Q: The target is a heavy-metal-associated domain-containing protein from Promicromonospora: MRTTELYVNTGTCEHCRRALFTELSAVPGVWRVRIDATSGLVTFRTLSPVDRTRVETAVTDAGFEVRAWR

The starting nanobody, numbered sequentially along its chain, is: QVQLVESGGGSVQAGGSLRLSCAASGQTSRILSAGWFRQAPGKEREGVAALNIVRGTTYYADSVKGRFTVSLDNAKNTVYLQMNSLKPEDTALYYCAAEVVRDYEGYYYDGDDYWGQGTQVTVSA

The two are predicted to dock like this:
């Protein structure tokens, strides 16, 4: 499994972050999603290379913005 | 807490089929995803197939697509892996795993994974 990291906008509510967790966890092959509210760091494991577009769509569907991939 | 118990492993000749079962007990209503991983001697553990229960989406490794099917029986709290057209390269120790949802104060912690003990699958040429 590979670890993937990205940053999202900060200053969000807990309910918003729960939505982000749910949307990211539903992307096929994404596992072990973690969100650091202070830094905006999102970490997850992938079972195979994941399409960044699918991840970005999940992020925007949850009402967030991808600031950077790491 | 969630406990996972695998069964259904064994030896089979190439081209054969096996069905693995993973019975879940405990706080099963909080399971977000369940899936199957495998590890062959001298190799890293790899994801084989997974099911996200919330969205109903499935994942399959490229090496097993079209041959393996993951499914869930909610009434029995059991996840299955139907393995058809088995090949010698499918020989491995197969693990069931589940990801459980926890409280979201702050951020979600990785201690929420639960794993079975593994069941051996051996495919002869």

A: Every structure and every effect on binding discussed here is a computed prediction, not a measurement.

Q: The binder's Arg55, in CDR2, forms a salt bridge with target Glu23 and rests against target Ala26. Does Arg55→Glu favour binding or disfavour it?

A: It is predicted to disfavour it, so the starting sequence remains the working design. No reliable pose emerges, but a negative side chain would probably repel target Glu23.

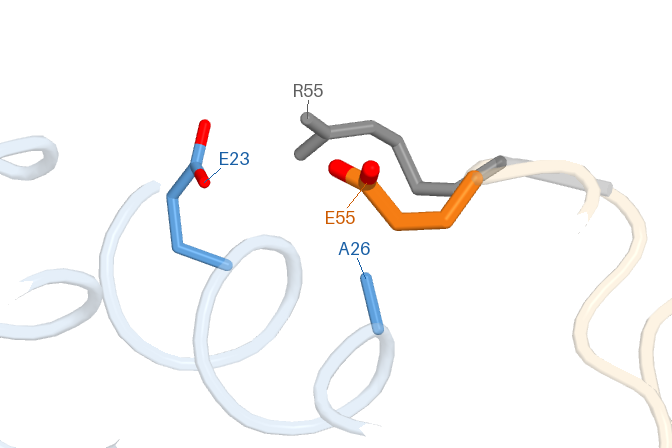
Arg55→Glu is overlaid on the earlier pose, with the old side chain gray, the new one orange and target Glu23 and Ala26 blue. Here and below, any dashes link polar atoms that lie close in one sampled model; the discussion ignores those that don't recur across predictions.

Q: In the binder's CDR3, Glu99 contacts target Trp31 and hydrogen-bonds to the backbone of target Arg32, while Tyr109 grazes target Arg34. How does Glu99→Arg/Tyr109→Phe compare with the working design?

A: It is predicted to bind more weakly and is dropped. Its placement is uncertain. An arginine near target Arg32 may be repelled, though the two mutations cannot be separated.

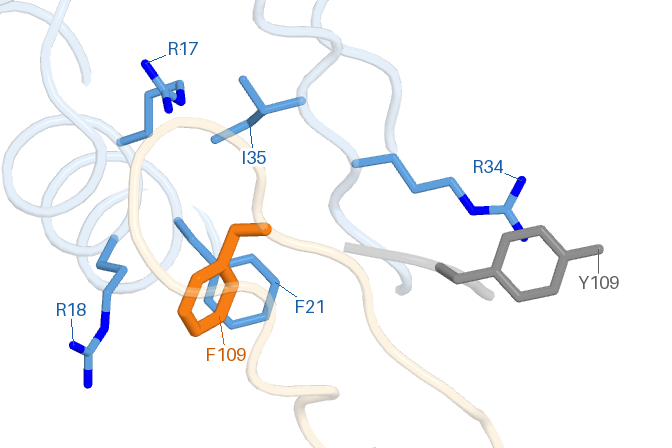
Tyr109→Phe is overlaid on the earlier pose near target Phe21, Arg34 and Ile35.

Q: Binder Ala50 in CDR2 only brushes target Trp31 and Leu47, and binder Gly106 in CDR3 hardly reaches target Arg17. Is Ala50→Leu/Gly106→Met predicted to bind more strongly?

A: No, it appears comparable and is not kept. The leucine fits against target Gly29, Trp31 and Leu47, and the methionine's backbone hydrogen-bonds to target Arg17. Why these added contacts bring no gain is unclear.

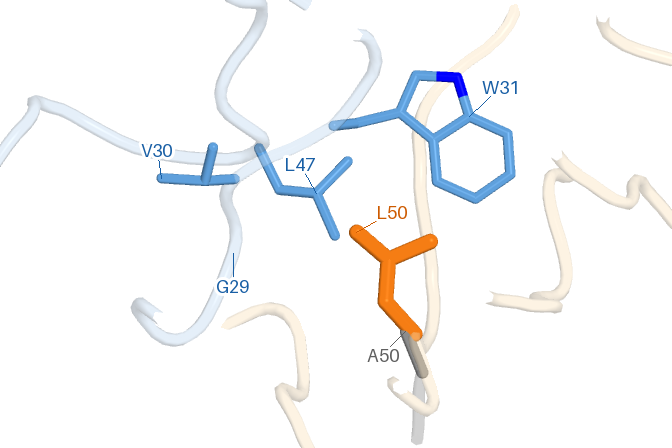
Ala50→Leu is shown with target Gly29, Trp31 and Leu47.

Q: Binder Gly35 in CDR1 skims target Trp31. In CDR3, Gly106 and Tyr109 make marginal contact, and Gly111 makes no steady contact. True or false: Gly35→Arg/Gly106→Asp/Tyr109→His/Gly111→Pro strengthens binding.

A: False; predicted binding gets weaker, and the working design stands. There is no dependable pose, but replacing three glycines could crowd the interface or strain the backbone.

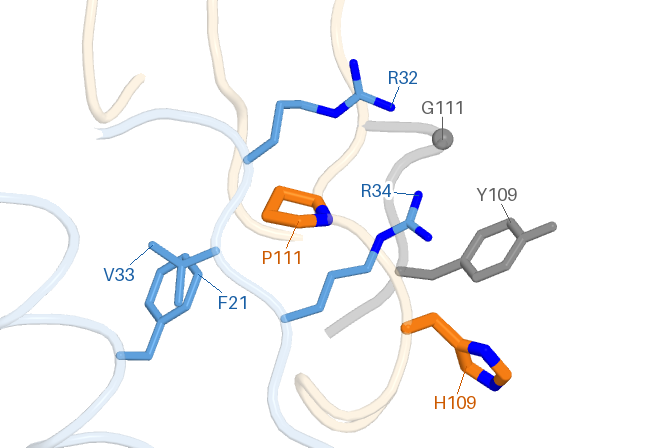
Tyr109→His/Gly111→Pro is overlaid on the earlier pose near target Phe21, Arg32 and Arg34.

Q: Tyr104 in the binder's CDR3 lies against target Arg18 and Phe21. Does Tyr104→Arg lose affinity?

A: No, predicted affinity is about the same, and the mutation is not adopted. The new positive charge sits near target Arg18, and binder Asp110 loses its salt bridge to target Arg32. That tolerance suggests the tyrosine ring is dispensable in this design.

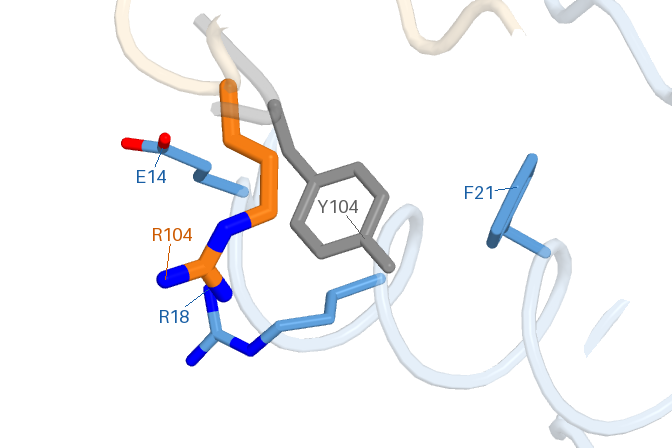
Tyr104→Arg is shown with target Glu14, Arg18 and Phe21.

Q: Glu99→Pro/Glu105→Tyr/Tyr108→Ser/Gly111→Arg lies entirely in CDR3. Is this candidate expected to keep, gain or lose binding?

A: Binder Glu99 engages target Trp31 and Arg32, Glu105 grazes target Glu14, Tyr108 brushes target Arg34 and Ile35, and Gly111 has no regular partner. The candidate is predicted to lose binding and is discarded. It cannot be placed confidently; proline might distort the loop, or arginine might repel the target's arginines.

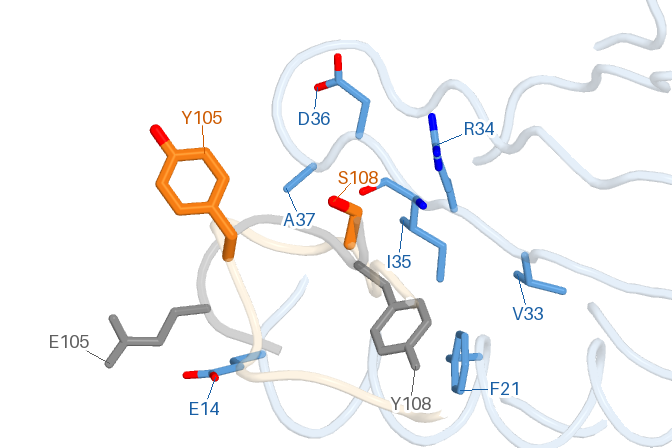
Glu105→Tyr/Tyr108→Ser is overlaid on the earlier pose near target Glu14, Arg34 and Ile35.

Q: Binder Asn52 in CDR2 hydrogen-bonds to the backbone of target Ser25, and Asp110 in CDR3 forms salt bridges with target Arg32 and Arg34. Does Asn52→Ile/Asp110→Gln favour binding?

A: The prediction disfavours it, so neither mutation is kept. The pose is unresolved, but isoleucine lacks a hydrogen-bonding side chain and glutamine lacks a charge. Either loss could matter.

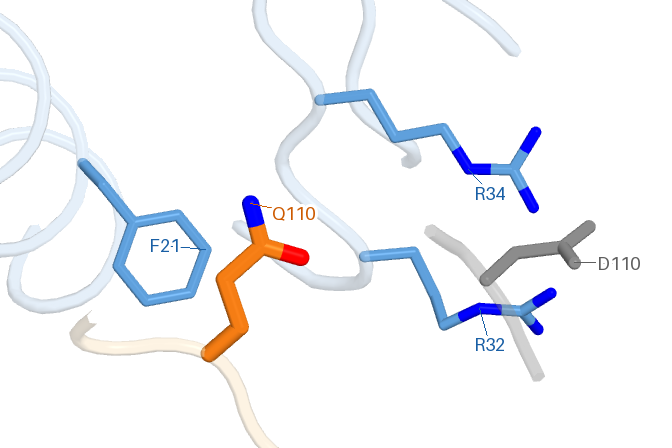
Asp110→Gln is overlaid on the earlier pose near target Arg32 and Arg34.

Q: Describe how Ser33→Tyr/Ala97→Leu/Tyr104→Arg/Tyr109→Asp binds compared with the working design.

A: Binder Ser33 in CDR1 sits against target Trp31, which Ala97 in CDR3 just reaches. Binder Tyr104 contacts target Arg18 and Phe21, and Tyr109 skims target Arg34. Modelled binding is weaker, and the candidate is set aside. Without a trustworthy pose, crowding around target Trp31 is only a guess.

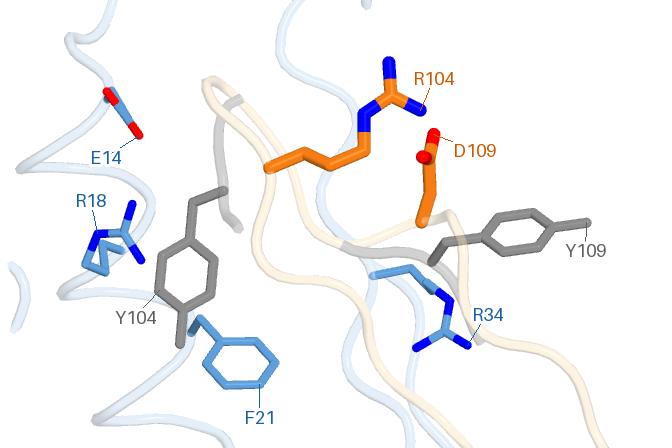
Tyr104→Arg/Tyr109→Asp is shown with target Arg18, Phe21 and Arg34.

Q: Binder Glu99 still touches target Trp31 and bonds to the backbone of target Arg32. Is Glu99→Leu predicted to bind more strongly?

A: Yes, the predicted gain is large, and this becomes the working design. Leucine gives up the hydrogen bond and nestles against both target residues. Binder Ala50 now meets target Trp31 and the backbone of binder Gly106 bonds to target Arg17, although binder Tyr59 leaves target Pro28. The tryptophan ring and the arginine's hydrocarbon stem probably suit a nonpolar neighbour better than a charged one.

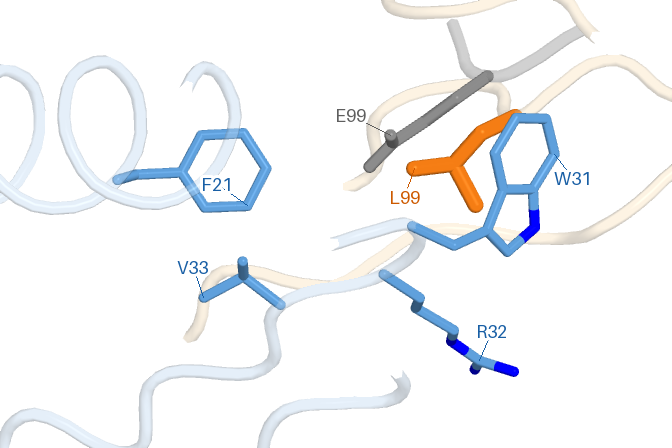
Glu99→Leu is shown with target Phe21, Trp31 and Arg32.

Q: Binder Arg55 pairs with target Glu23 and touches target Ala26, while binder Tyr108 now leans on target Asp36. True or false: Arg55→Trp/Tyr108→His strengthens binding.

A: False; computed binding is far weaker, so both are dropped. Tryptophan contacts target Thr22 and Ala26 without the salt bridge, and histidine stays on target Asp36. Binder Asp113 gains a salt bridge to target Arg45, but binder Thr57 and Gly106 lose hydrogen bonds to target Ala26 and Arg17. Together the losses may explain the decline, though neither mutation can be singled out.

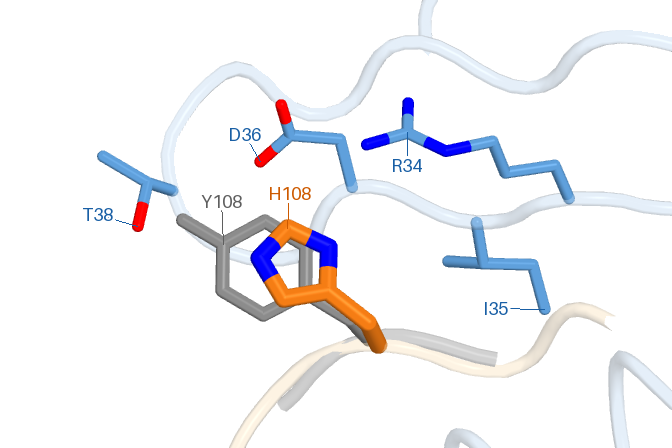
Tyr108→His is shown with target Arg34, Asp36 and Thr38.

Q: Binder Ala50 touches target Trp31, and Asp113 in CDR3 hydrogen-bonds to the same residue. Does Ala50→Ile/Asp113→Glu lose affinity?

A: No, it gains predicted affinity, and both mutations join Leu99 in the working design. Isoleucine spans target Gly29, Trp31 and Leu47. Glutamate keeps the hydrogen bond and forms salt bridges with target Arg32 and Arg45. Binder Tyr59 regains target Pro28 and bonds to target Ser48, while framework Phe37 leaves target Leu47 and binder Thr57 loses its bond to target Ala26. Fuller nonpolar packing and a longer acidic reach may both contribute.

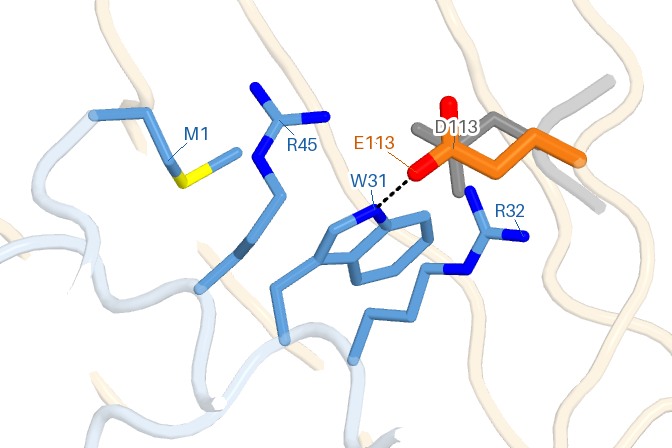
Asp113→Glu is shown with target Trp31, Arg32 and Arg45.

Q: With binder Ile50 covering that patch and Tyr108 on target Asp36, is Ile50→Ala/Tyr108→Glu expected to keep, gain or lose binding?

A: It is expected to lose a great deal, so the working design stays. Alanine reaches only target Trp31. Glutamate forms a salt bridge with target Arg34 but lies near the negative target Asp36, and binder Gly106 loses its bond to target Arg17. Reduced packing and charge repulsion are both plausible causes.

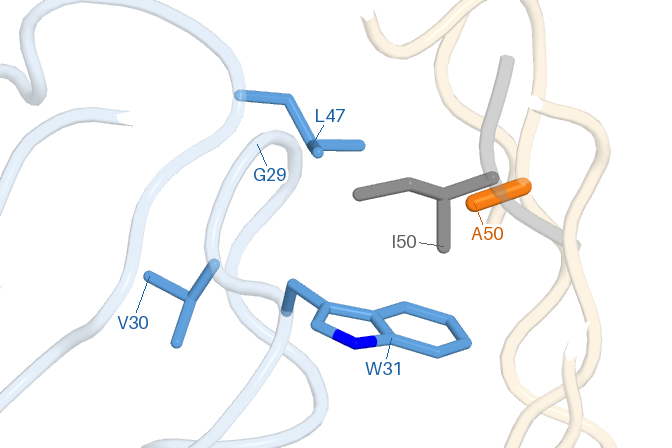
Ile50→Ala is shown with target Gly29, Trp31 and Leu47.

Q: Binder Tyr59 in CDR2 covers target Pro28, Gly29 and Leu47 and bonds to target Ser48. Tyr107 in CDR3 contacts target Arg17 and Ala37, with a backbone hydrogen bond to the latter. Does Tyr59→Leu/Tyr107→Val favour binding or disfavour it?

A: It strongly disfavours predicted binding and is not carried forward. Leucine keeps the packing partners but loses the bond to target Ser48, while valine retains only the backbone bond. Either missing tyrosine could be responsible.

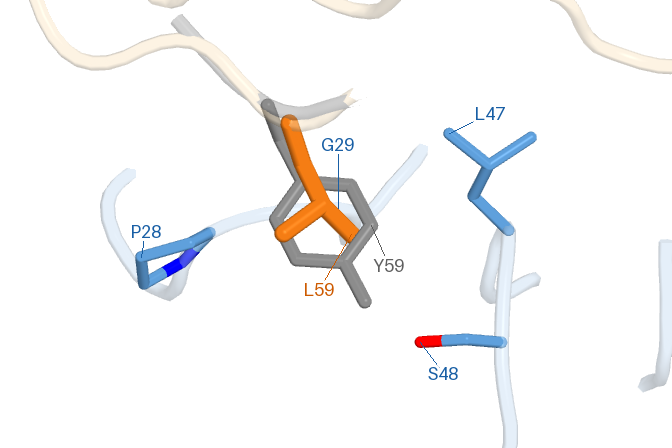
Tyr59→Leu is shown with target Pro28, Gly29, Leu47 and Ser48.

Q: Binder Thr58 in CDR2 has no lasting contact with the target. How does Thr58→Ile compare with the working design?

A: It is predicted to bind far more weakly, so threonine stays. Isoleucine has no steady partner either, so the contacts do not explain this. An indirect effect on CDR2 shape is possible.

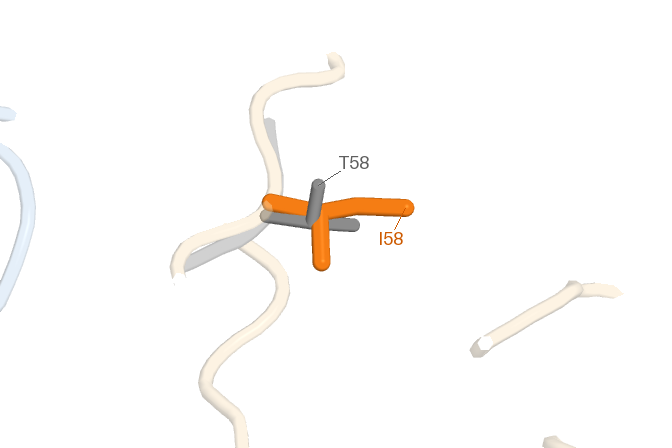
Thr58→Ile is shown with no target residue close enough to draw.

Q: Is Val54→Trp/Arg55→Lys/Val101→Pro/Tyr109→Phe predicted to bind more strongly?

A: In CDR2, Val54 has no steady contact, and Arg55 engages target Glu23 and Ala26. In CDR3, Val101 grazes target Phe21, while Tyr109 now lies against target Arg17, Arg18, Phe21 and Ile35, bonding backbone to backbone with the last. Yes, predicted binding is stronger, and all four mutations enter the working design.

Tryptophan reaches target Thr22, proline settles on target Phe21, and phenylalanine preserves the tyrosine's contacts. Lysine keeps target Ala26 but lacks the salt bridge, and binder Tyr107 loses its packing against target Ala37. The added nonpolar contact may outweigh those losses, but no single mutation can take the credit.

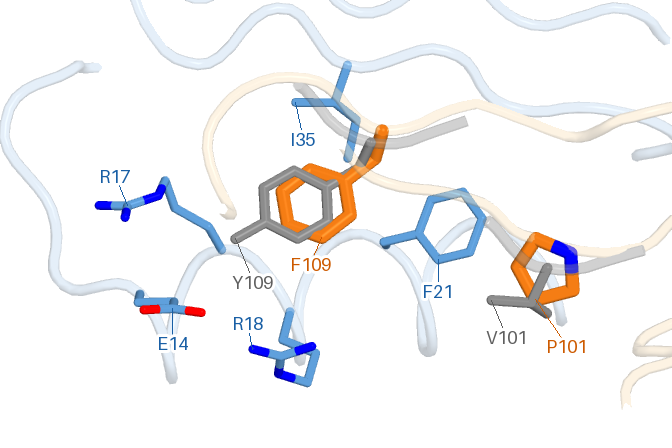
Val101→Pro/Tyr109→Phe is shown with target Arg17, Arg18, Phe21 and Ile35.

Q: True or false: Ser33→Tyr/Tyr59→Leu/Gly106→Tyr/Tyr108→Glu strengthens binding.

A: The original residues contact, respectively, target Trp31, the patch around target Leu47 and Ser48, target Arg17 and target Asp36. The statement is false; modelled binding is far weaker, and the candidate is dropped. No reliable pose is available, but crowding at target Trp31, a missing bond to target Ser48 or repulsion from target Asp36 could contribute.

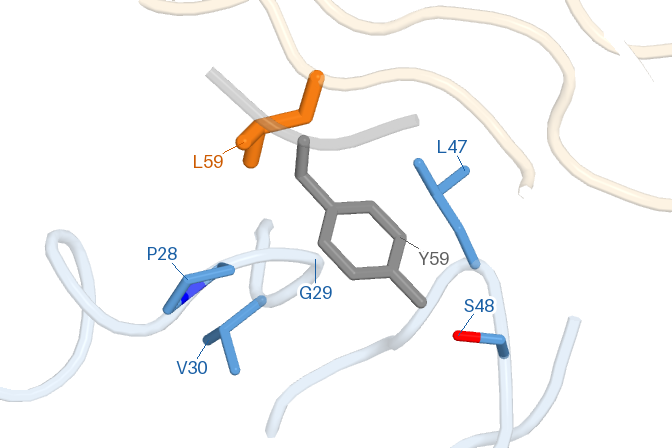
Tyr59→Leu is shown with target Pro28, Val30, Leu47 and Ser48.

Q: Binder Tyr59 still covers target Pro28, Gly29 and Leu47 and bonds to target Ser48. Does Tyr59→Gln alone lose affinity?

A: Yes, much predicted affinity is lost, so tyrosine stays. Glutamine touches the same three residues but, like leucine, misses target Ser48. Binder Tyr107 also leaves target Thr38, and new contacts with target Ala26 and Arg32 do not compensate. The site probably favours a broad ring with a hydroxyl at its tip.

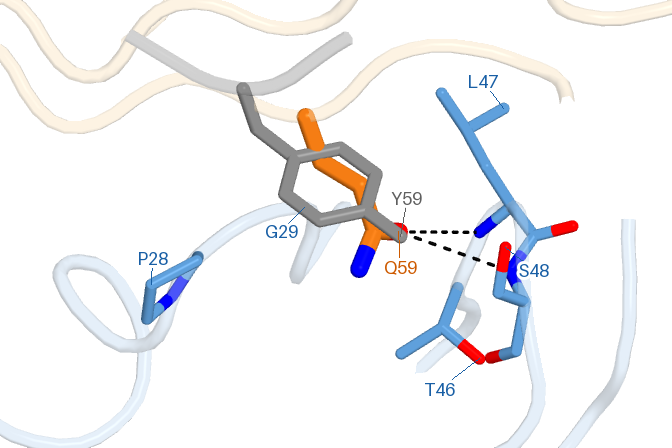
Tyr59→Gln is shown with target Pro28, Gly29, Leu47 and Ser48.

Q: Binder Leu32 in CDR1 rests on target Phe21, and the backbone of binder Gly106 bonds to target Arg17. Is Leu32→Asn/Gly106→Asp expected to keep, gain or lose binding?

A: A large loss is expected, leaving the working design unchanged. Asparagine only skims target Phe21 and Ser25. Aspartate keeps the backbone bond but presses against the negative target Glu14. Binder Tyr107 and Phe109 also lose packing against target Thr38 and Ile35. Poorer hydrophobic contact and repulsion may share the blame.

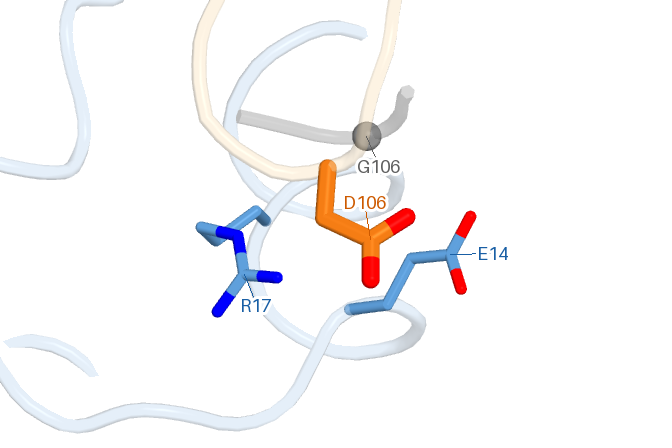
Gly106→Asp is shown with target Glu14 and Arg17.

Q: Which design is best overall?

A: The one carrying Ala50→Ile/Val54→Trp/Arg55→Lys/Glu99→Leu/Val101→Pro/Tyr109→Phe/Asp113→Glu is predicted to bind far better than the start, with a confidently modelled interface. Its sequence is: QVQLVESGGGSVQAGGSLRLSCAASGQTSRILSAGWFRQAPGKEREGVAILNIWKGTTYYADSVKGRFTVSLDNAKNTVYLQMNSLKPEDTALYYCAALVPRDYEGYYFDGDEYWGQGTQVTVSA

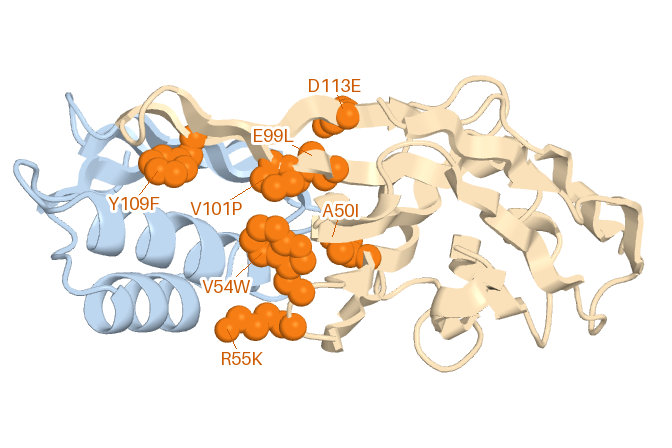
The final complex shows the target in pale blue, the binder in pale orange and the mutated side chains as orange spheres.

Q: What does this target want from a binder?

A: The predictions favour nonpolar cover for two aromatic residues: binder Leu99 and Ile50 on target Trp31, and binder Leu32, Pro101 and Phe109 on target Phe21. They favour acids at binder positions 110 and 113, facing target Arg32 and Arg45, and tyrosine at 59, reaching target Ser48. Binder Asn52 and the CDR3 backbone add hydrogen bonds, while Trp54 and Tyr107 add aromatic packing. Leu99 and Tyr59 have the clearest support, since single mutations isolate them.

The predictions argue against acids at binder positions 55, 106 and 108, near target Glu23, Glu14 and Asp36, and against bulk at 33 and 35 or a polar residue at 32, although most of that evidence comes from combined mutations. They also favour keeping binder Thr58, even though it makes no steady contact with the target.